# Side-chain substitutions in a minibinder against IscA

The target is the Fe-S cluster assembly iron-binding protein IscA from Acidaminobacter.

Target sequence: MKLILSEEVLSFAASKGEKALTVDLFTAGNSCIPVSEPHVHFGPPKDPVHKYDVLEQDGLKIYIFKGADAKKGEIRIHVKRFLGMKSLEAEGLNML

Starting binder: SARIYFPFGGMRFFIYENGRVRVEGFYLILDDVREFRDILLRNRDDWIKELGSEEIYDRLLKKIEEYEKLLQ

Computed backbone of the complex, before any changes:
Amino acid sequence: MKLILSEEVLSFAASKGEKALTVDLFTAGNSCIPVSEPHVHFGPPKDPVHKYDVLEQDGLKIYIFKGADAKKGEIRIHVKRFLGMKSLEAEGLNML
Amino acid sequence: SARIYFPFGGMRFFIYENGRVRVEGFYLILDDVREFRDILLRNRDDWIKELGSEEIYDRLLKKIEEYEKLLQ
Repeated sequence: MKLILSEEVLSFAASKGEKALTVDLFTAGNSCIPVSEPHVHFGPPKDPVHKYDVLEQDGLKIYIFKGADAKKGEIRIHVKRFLGMKSLEAEGLNML
Repeated sequence: SARIYFPFGGMRFFIYENGRVRVEGFYLILDDVREFRDILLRNRDDWIKELGSEEIYDRLLKKIEEYEKLLQ
């Protein structure tokens, strides 16, 4: 599996002084069917580290939730802008 | 059912069909909360349109201000 961080992600990390990035899985269930979606943030994960695969790339320590599966062998992280926000978004993950 | 927003990597919030707002945070720091509050204030009209009403926007802003006080 290959992880690709856009130049804008690297610039964003540098501008905030961030040294880590986490690709996590958020499950939001409001009834009988839970919904899972990827969530990317700077910093280490809030959950125990053993739940993640750890790698170092592009000057960042990167945590990816175990079991992450990439559609074409690649996960791409980019910056998304929405209503004045800048956030991180992952593409290429198979959803559960 | 809820719409879910991720303004930055330690916070998410939920807008339910009945207009209820819930905010959750992990490792929230004061600077990030203040930045999001400023984003809401600077982009008020766009956020009201996105959220569906001024009332929902006010509820979200109030929740964010509560978090800001908690972290001070």

All structures and outcomes described here come from computational prediction rather than measurement.

## Aromatic side chains across the interface

The first trial, F14R, replaces a phenylalanine on the binder's second strand that rests against target Phe26. Carrying F14R, the binder is predicted to attach less firmly. No reliable bound arrangement emerges, probably because a charged side chain is a poor substitute for ring-to-ring packing. The starting binder remains the parent sequence, meaning the best design so far, on which each trial builds.

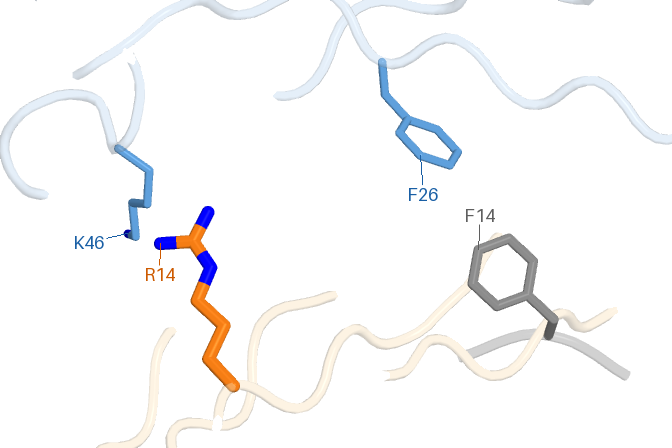
F14R overlaid on the parent pose, with the old side chain gray, the new one orange, and target Phe26 and Lys46 blue. Dashes in these pictures mark polar contacts in a single prediction; some don't hold up in repeat predictions, and the text doesn't count them.

F26L alters the binder's own Phe26, a loop residue lying against target Lys46. Versus the parent sequence, this variant is expected to be the weaker binder. Its placement is uncertain, and leucine may offer the lysine's hydrocarbon stem less surface than a flat ring does.

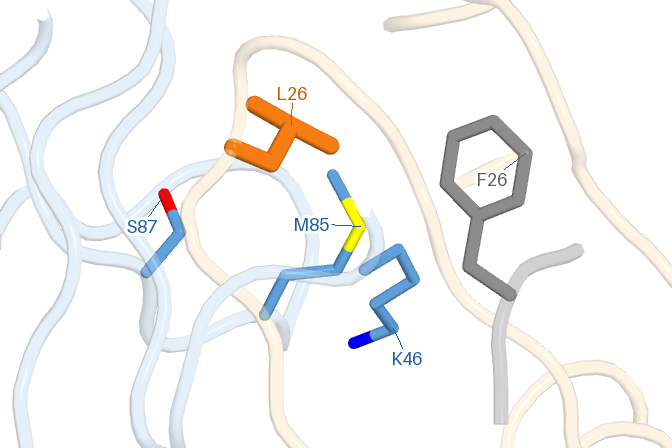
F26L overlaid on the parent pose, with target Lys46, Met85 and Ser87.

Y5Q+F36W changes binder Tyr5, which meets target Phe82 from the first strand, and binder Phe36, which meets target Met85 from the first helix. The prediction is reduced binding. The complex cannot be modelled with confidence, and either the lost ring at position 5 or the larger one at 36 could be responsible.

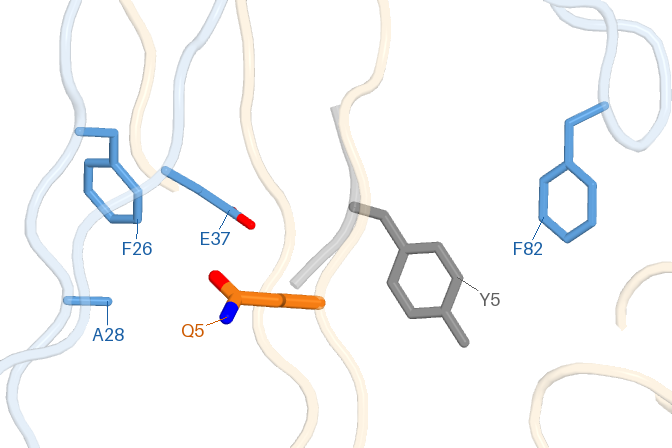
Y5Q overlaid on the parent pose, with target Phe26, Ala28, Glu37 and Phe82.

F26Q returns to the binder ring beside target Lys46. Against the target, the variant is predicted to perform worse than the parent sequence. Like leucine, glutamine yields no dependable pose, which suggests that the ring itself is useful here.

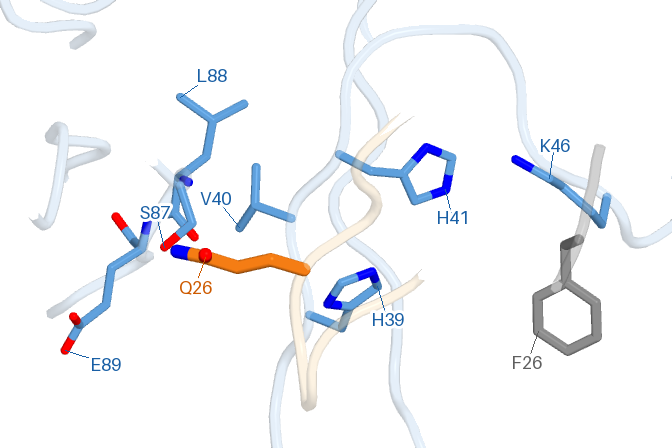
F26Q overlaid on the parent pose, with target residues including His39, His41 and Lys46.

## Binder position 29 and the neighbouring helix

I29R places a positive charge in a binder loop, where isoleucine has no consistent target contact. Swapping in I29R is predicted to give a stronger binder. Arg29 forms a salt bridge with target Glu18, which apparently outweighs its proximity to the positive target Lys16. Binder Phe26 and Tyr27 also gain packing against target His41 and Pro44, respectively, although binder Asp32 now lies near the similarly charged Glu18. I29R enters the parent sequence.

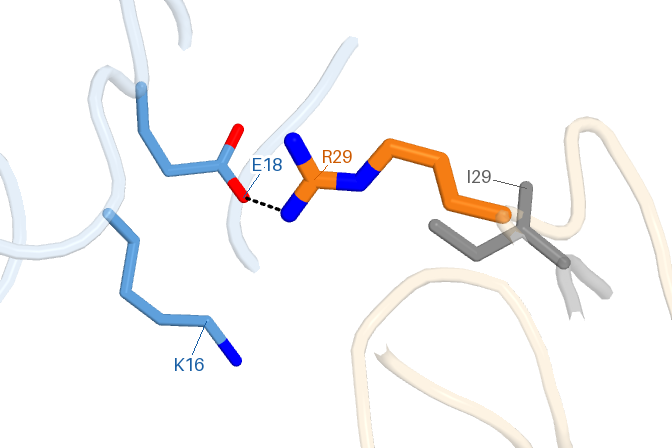
I29R with target Lys16 and Glu18.

P7E+R29I replaces binder Pro7, which grazes target Met85 from the first strand, and removes the arginine paired with target Glu18. This combination worsens predicted binding greatly. No trustworthy pose remains. The reversion gives up an earlier gain, and a charge near the nonpolar methionine may add to the cost, but P7E is not tested alone.

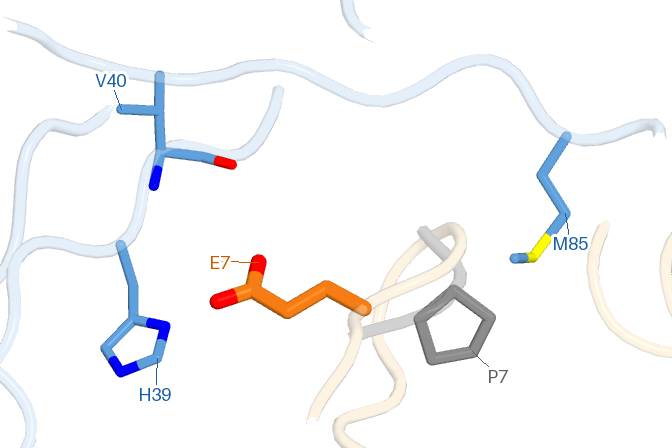
P7E with target His39, Val40 and Met85.

W47F changes a tryptophan on the binder's first helix that contacts target Leu83 and Met85 and hydrogen-bonds to the Leu83 backbone. With W47F, the binder is expected to hold the target less firmly. Phe47 still touches both residues but lacks the indole NH needed for the hydrogen bond, a plausible cause of the decline. Binder Phe6 and Phe14 also lose contact with target Phe26.

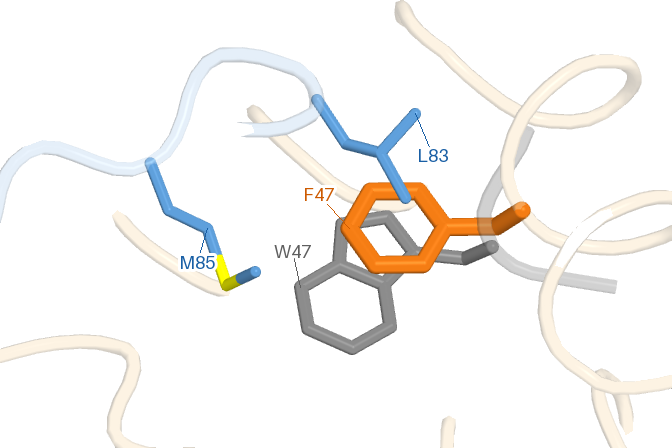
W47F with target Leu83 and Met85.

R29Y exchanges the binder's partner for target Glu18 for an aromatic residue. Relative to the parent sequence, the variant is modelled as the weaker binder. Tyr29 finds no lasting contact, so nothing appears to compensate for the missing salt bridge.

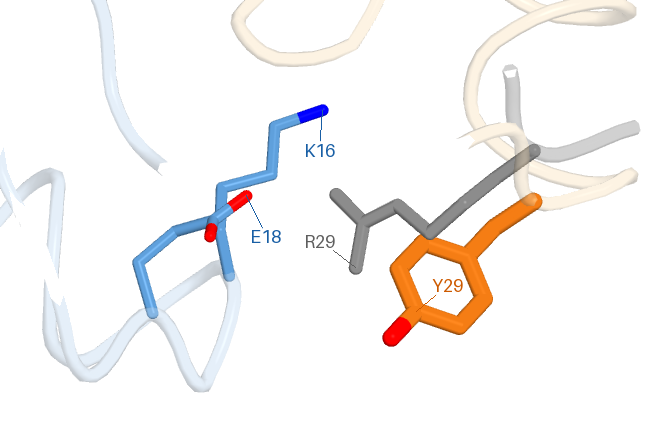
R29Y with target Lys16 and Glu18.

E50L replaces a glutamate on the binder's first helix that lies against target Phe82 and Leu83. The computed result is a large reduction in binding. Leucine might seem well suited to such nonpolar neighbours, yet the binder can no longer be placed reliably. The contacts do not explain this result.

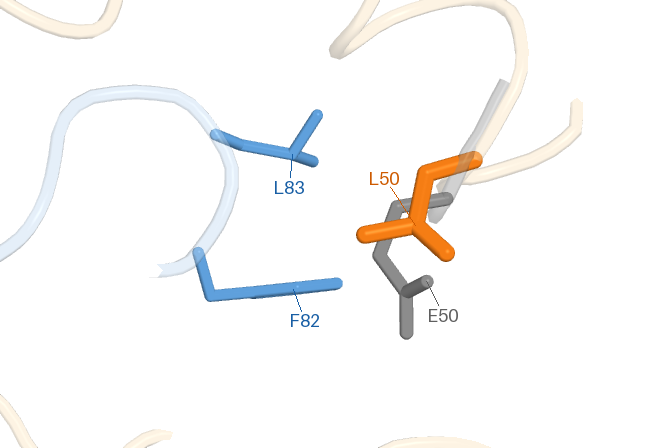
E50L with target Phe82 and Leu83.

F36Y adds a hydroxyl to the binder helix ring that rests on target Met85. In the model, this variant performs worse than the parent sequence. Tyr36 only brushes the methionine, and the binder shifts, bringing its Leu40 onto target Met85, its Phe26 onto target His39 and its Gly25 backbone into a hydrogen bond with target Lys46. Binder Phe6 leaves target Phe26. The hydroxyl is probably hard to accommodate in this nonpolar contact.

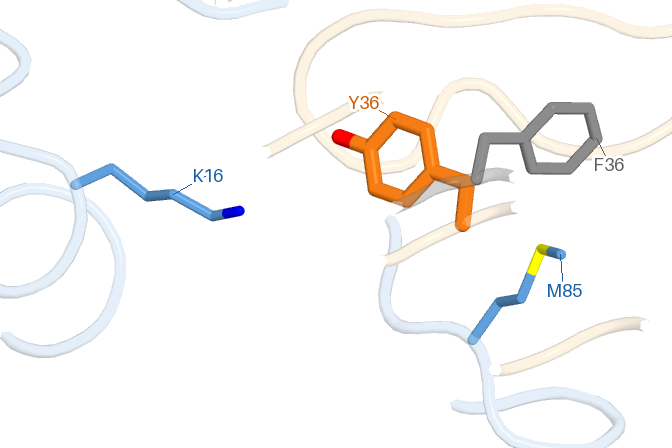
F36Y with target Lys16 and Met85.

R29S shortens the binder side chain that reaches target Glu18. Introducing it is predicted to leave a much weaker binder. Ser29 makes no sustained contact, and new packing between binder Pro7 and target Met85 evidently does not compensate. The salt bridge again seems important, although its loss does not explain why serine costs more than tyrosine.

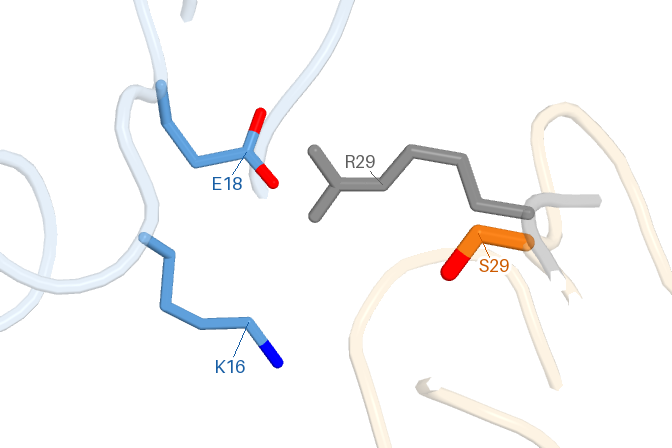
R29S with target Lys16 and Glu18.

## The target surface around Lys46

E24P affects a glutamate on the binder's third strand that forms a salt bridge with target Lys46. This substitution sharply worsens modelled binding. No well-defined complex is obtained. Proline removes both the charge and a backbone NH, so it may disturb the sheet as well as the ion pair.

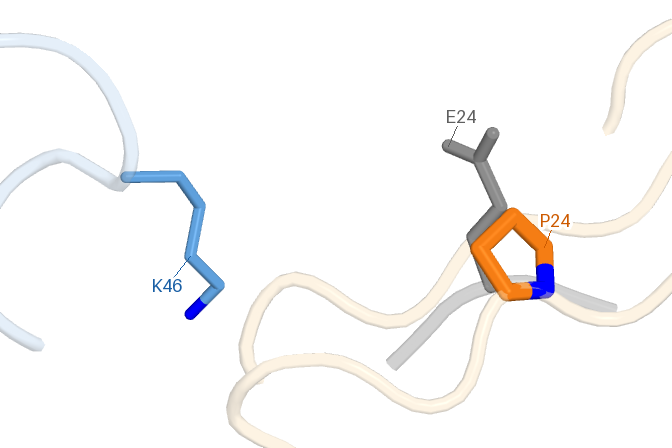
E24P with target Lys46.

G10Y+K49R changes a loop glycine and a first-helix lysine of the binder, neither in regular contact with the target. Carrying both, the binder is predicted to attach more firmly. Tyr10 lies against target His41 and Lys46 and hydrogen-bonds to the backbone of target Pro44, while Arg29's helical counterpart, Arg49, finds no steady partner. The binder gives up its Glu24 salt bridge and the contacts of its Phe26 and Tyr27 with target His41 and Pro44. The new contacts involve the tyrosine, but the trial does not separate the two effects. Both substitutions join I29R in the parent sequence.

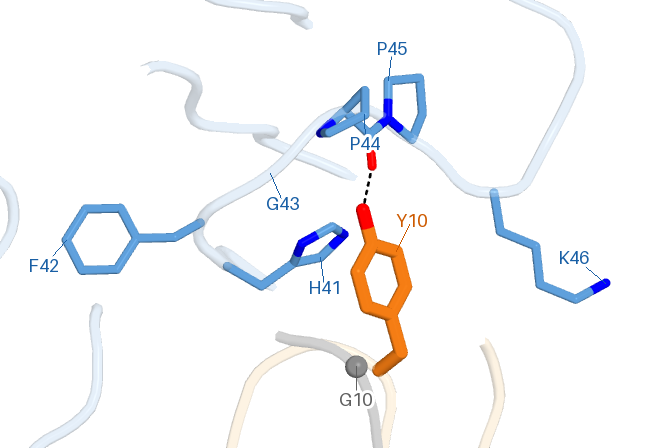
G10Y with the target segment from His41 to Lys46.

F26M+N43D replaces the binder ring on target Lys46 together with binder Asn43, a helix residue that skims target Leu83 and Gly84. Versus the parent sequence, the variant is expected to be a far weaker binder. In a shifted pose, Met26 touches target His41, Pro45 and Lys46, Asp43 remains peripheral, and binder Phe8 forms a backbone hydrogen bond with target Lys86. However, binder Tyr10 loses its His41 packing and Pro44 hydrogen bond, which may explain the decline. Either substitution could be the cause.

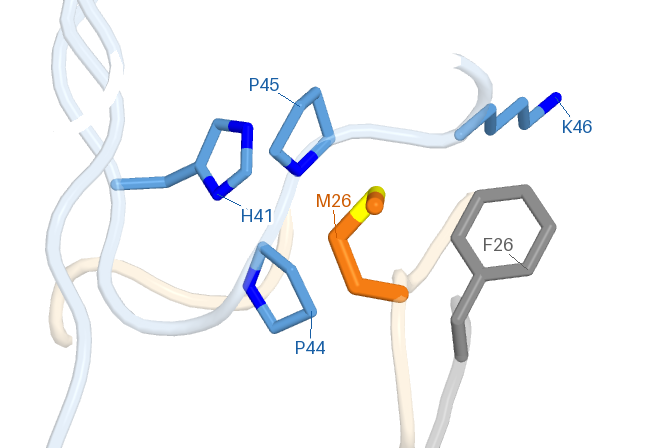
F26M with target His41, Pro44, Pro45 and Lys46, the parent binder overlaid on the new pose.

## The binder's first strand

P7L+F36K alters two binder residues at target Met85, which Pro7 touches lightly and Phe36 more fully. The prediction is weaker binding. Leu7 grazes target His39 and Ser87, and Lys36 still lies on the methionine. The binder repositions, its Phe6 moving from target Phe26 and His39 to Phe82. A cost for polarity at position 36 would agree with F36Y, although P7L may contribute.

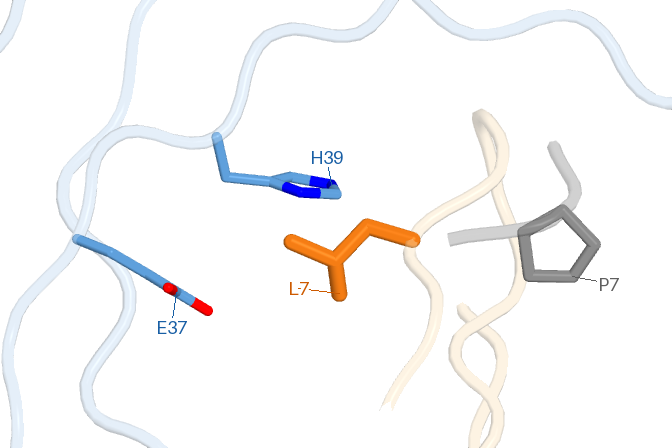
P7L with target Glu37 and His39, the parent binder overlaid on the new pose.

I4L moves the branch point of a binder strand residue that contacts target Phe26. Against the target, the variant is predicted to perform better than the parent sequence. Leu4 itself has no stable contact, but the pose changes. Binder Tyr5 now meets target Phe26, binder Phe6 trades target Phe26 and His39 for Phe82 and Met85, and binder Phe26 leaves target Lys46. The benefit is probably indirect, arising from a better seating of the strand's rings. I4L is retained.

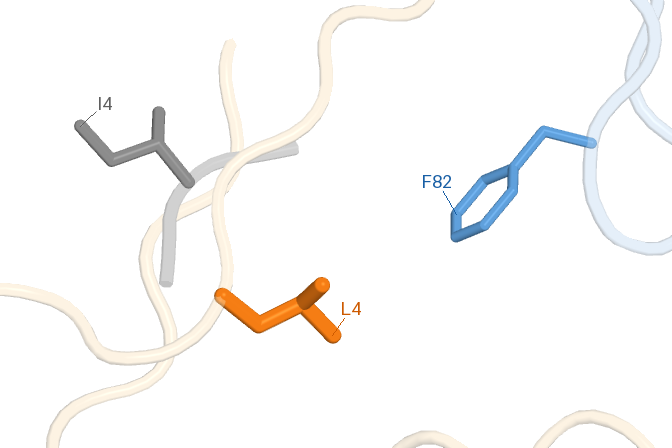
I4L with target Phe82, the parent binder overlaid on the new pose.

## The interface as a whole

The best design carries I4L+G10Y+I29R+K49R. It is predicted to bind far better than the starting binder, through a confidently modelled interface.

Final sequence: SARLYFPFGYMRFFIYENGRVRVEGFYLRLDDVREFRDILLRNRDDWIRELGSEEIYDRLLKKIEEYEKLLQ

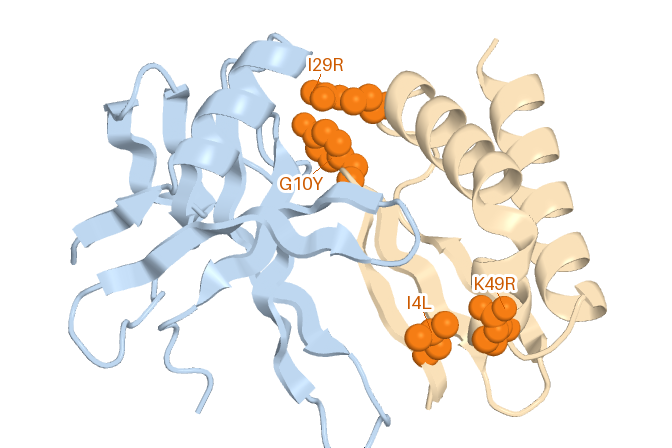
The final complex, with the target pale blue, the binder pale orange and the substituted side chains as orange spheres.

The predictions favor aromatic and other nonpolar cover for two target patches. Binder Tyr5 and Phe14, joined by Arg12, cover target Phe26, while binder Phe6, Phe8, Phe36, Ile39 and Trp47 engage the target segment from Phe82 to Met85. Glutamate is preferred to leucine at binder position 50, beside that segment. Rings that also hydrogen-bond to the target backbone appear well suited, as with binder Trp47 at Leu83 and possibly Tyr10 at Pro44. For charge pairing, the predictions favor arginine at binder position 29, opposite target Glu18, and the model retains a salt bridge from binder Glu35 to target Lys16. At binder position 4, leucine is preferred despite making no steady contact.

In the backgrounds tested, the predictions disfavor arginine at binder position 14, proline at 24, nonaromatic replacements at 26, added polarity at 36 and loss of the hydrogen-bond donor at 47.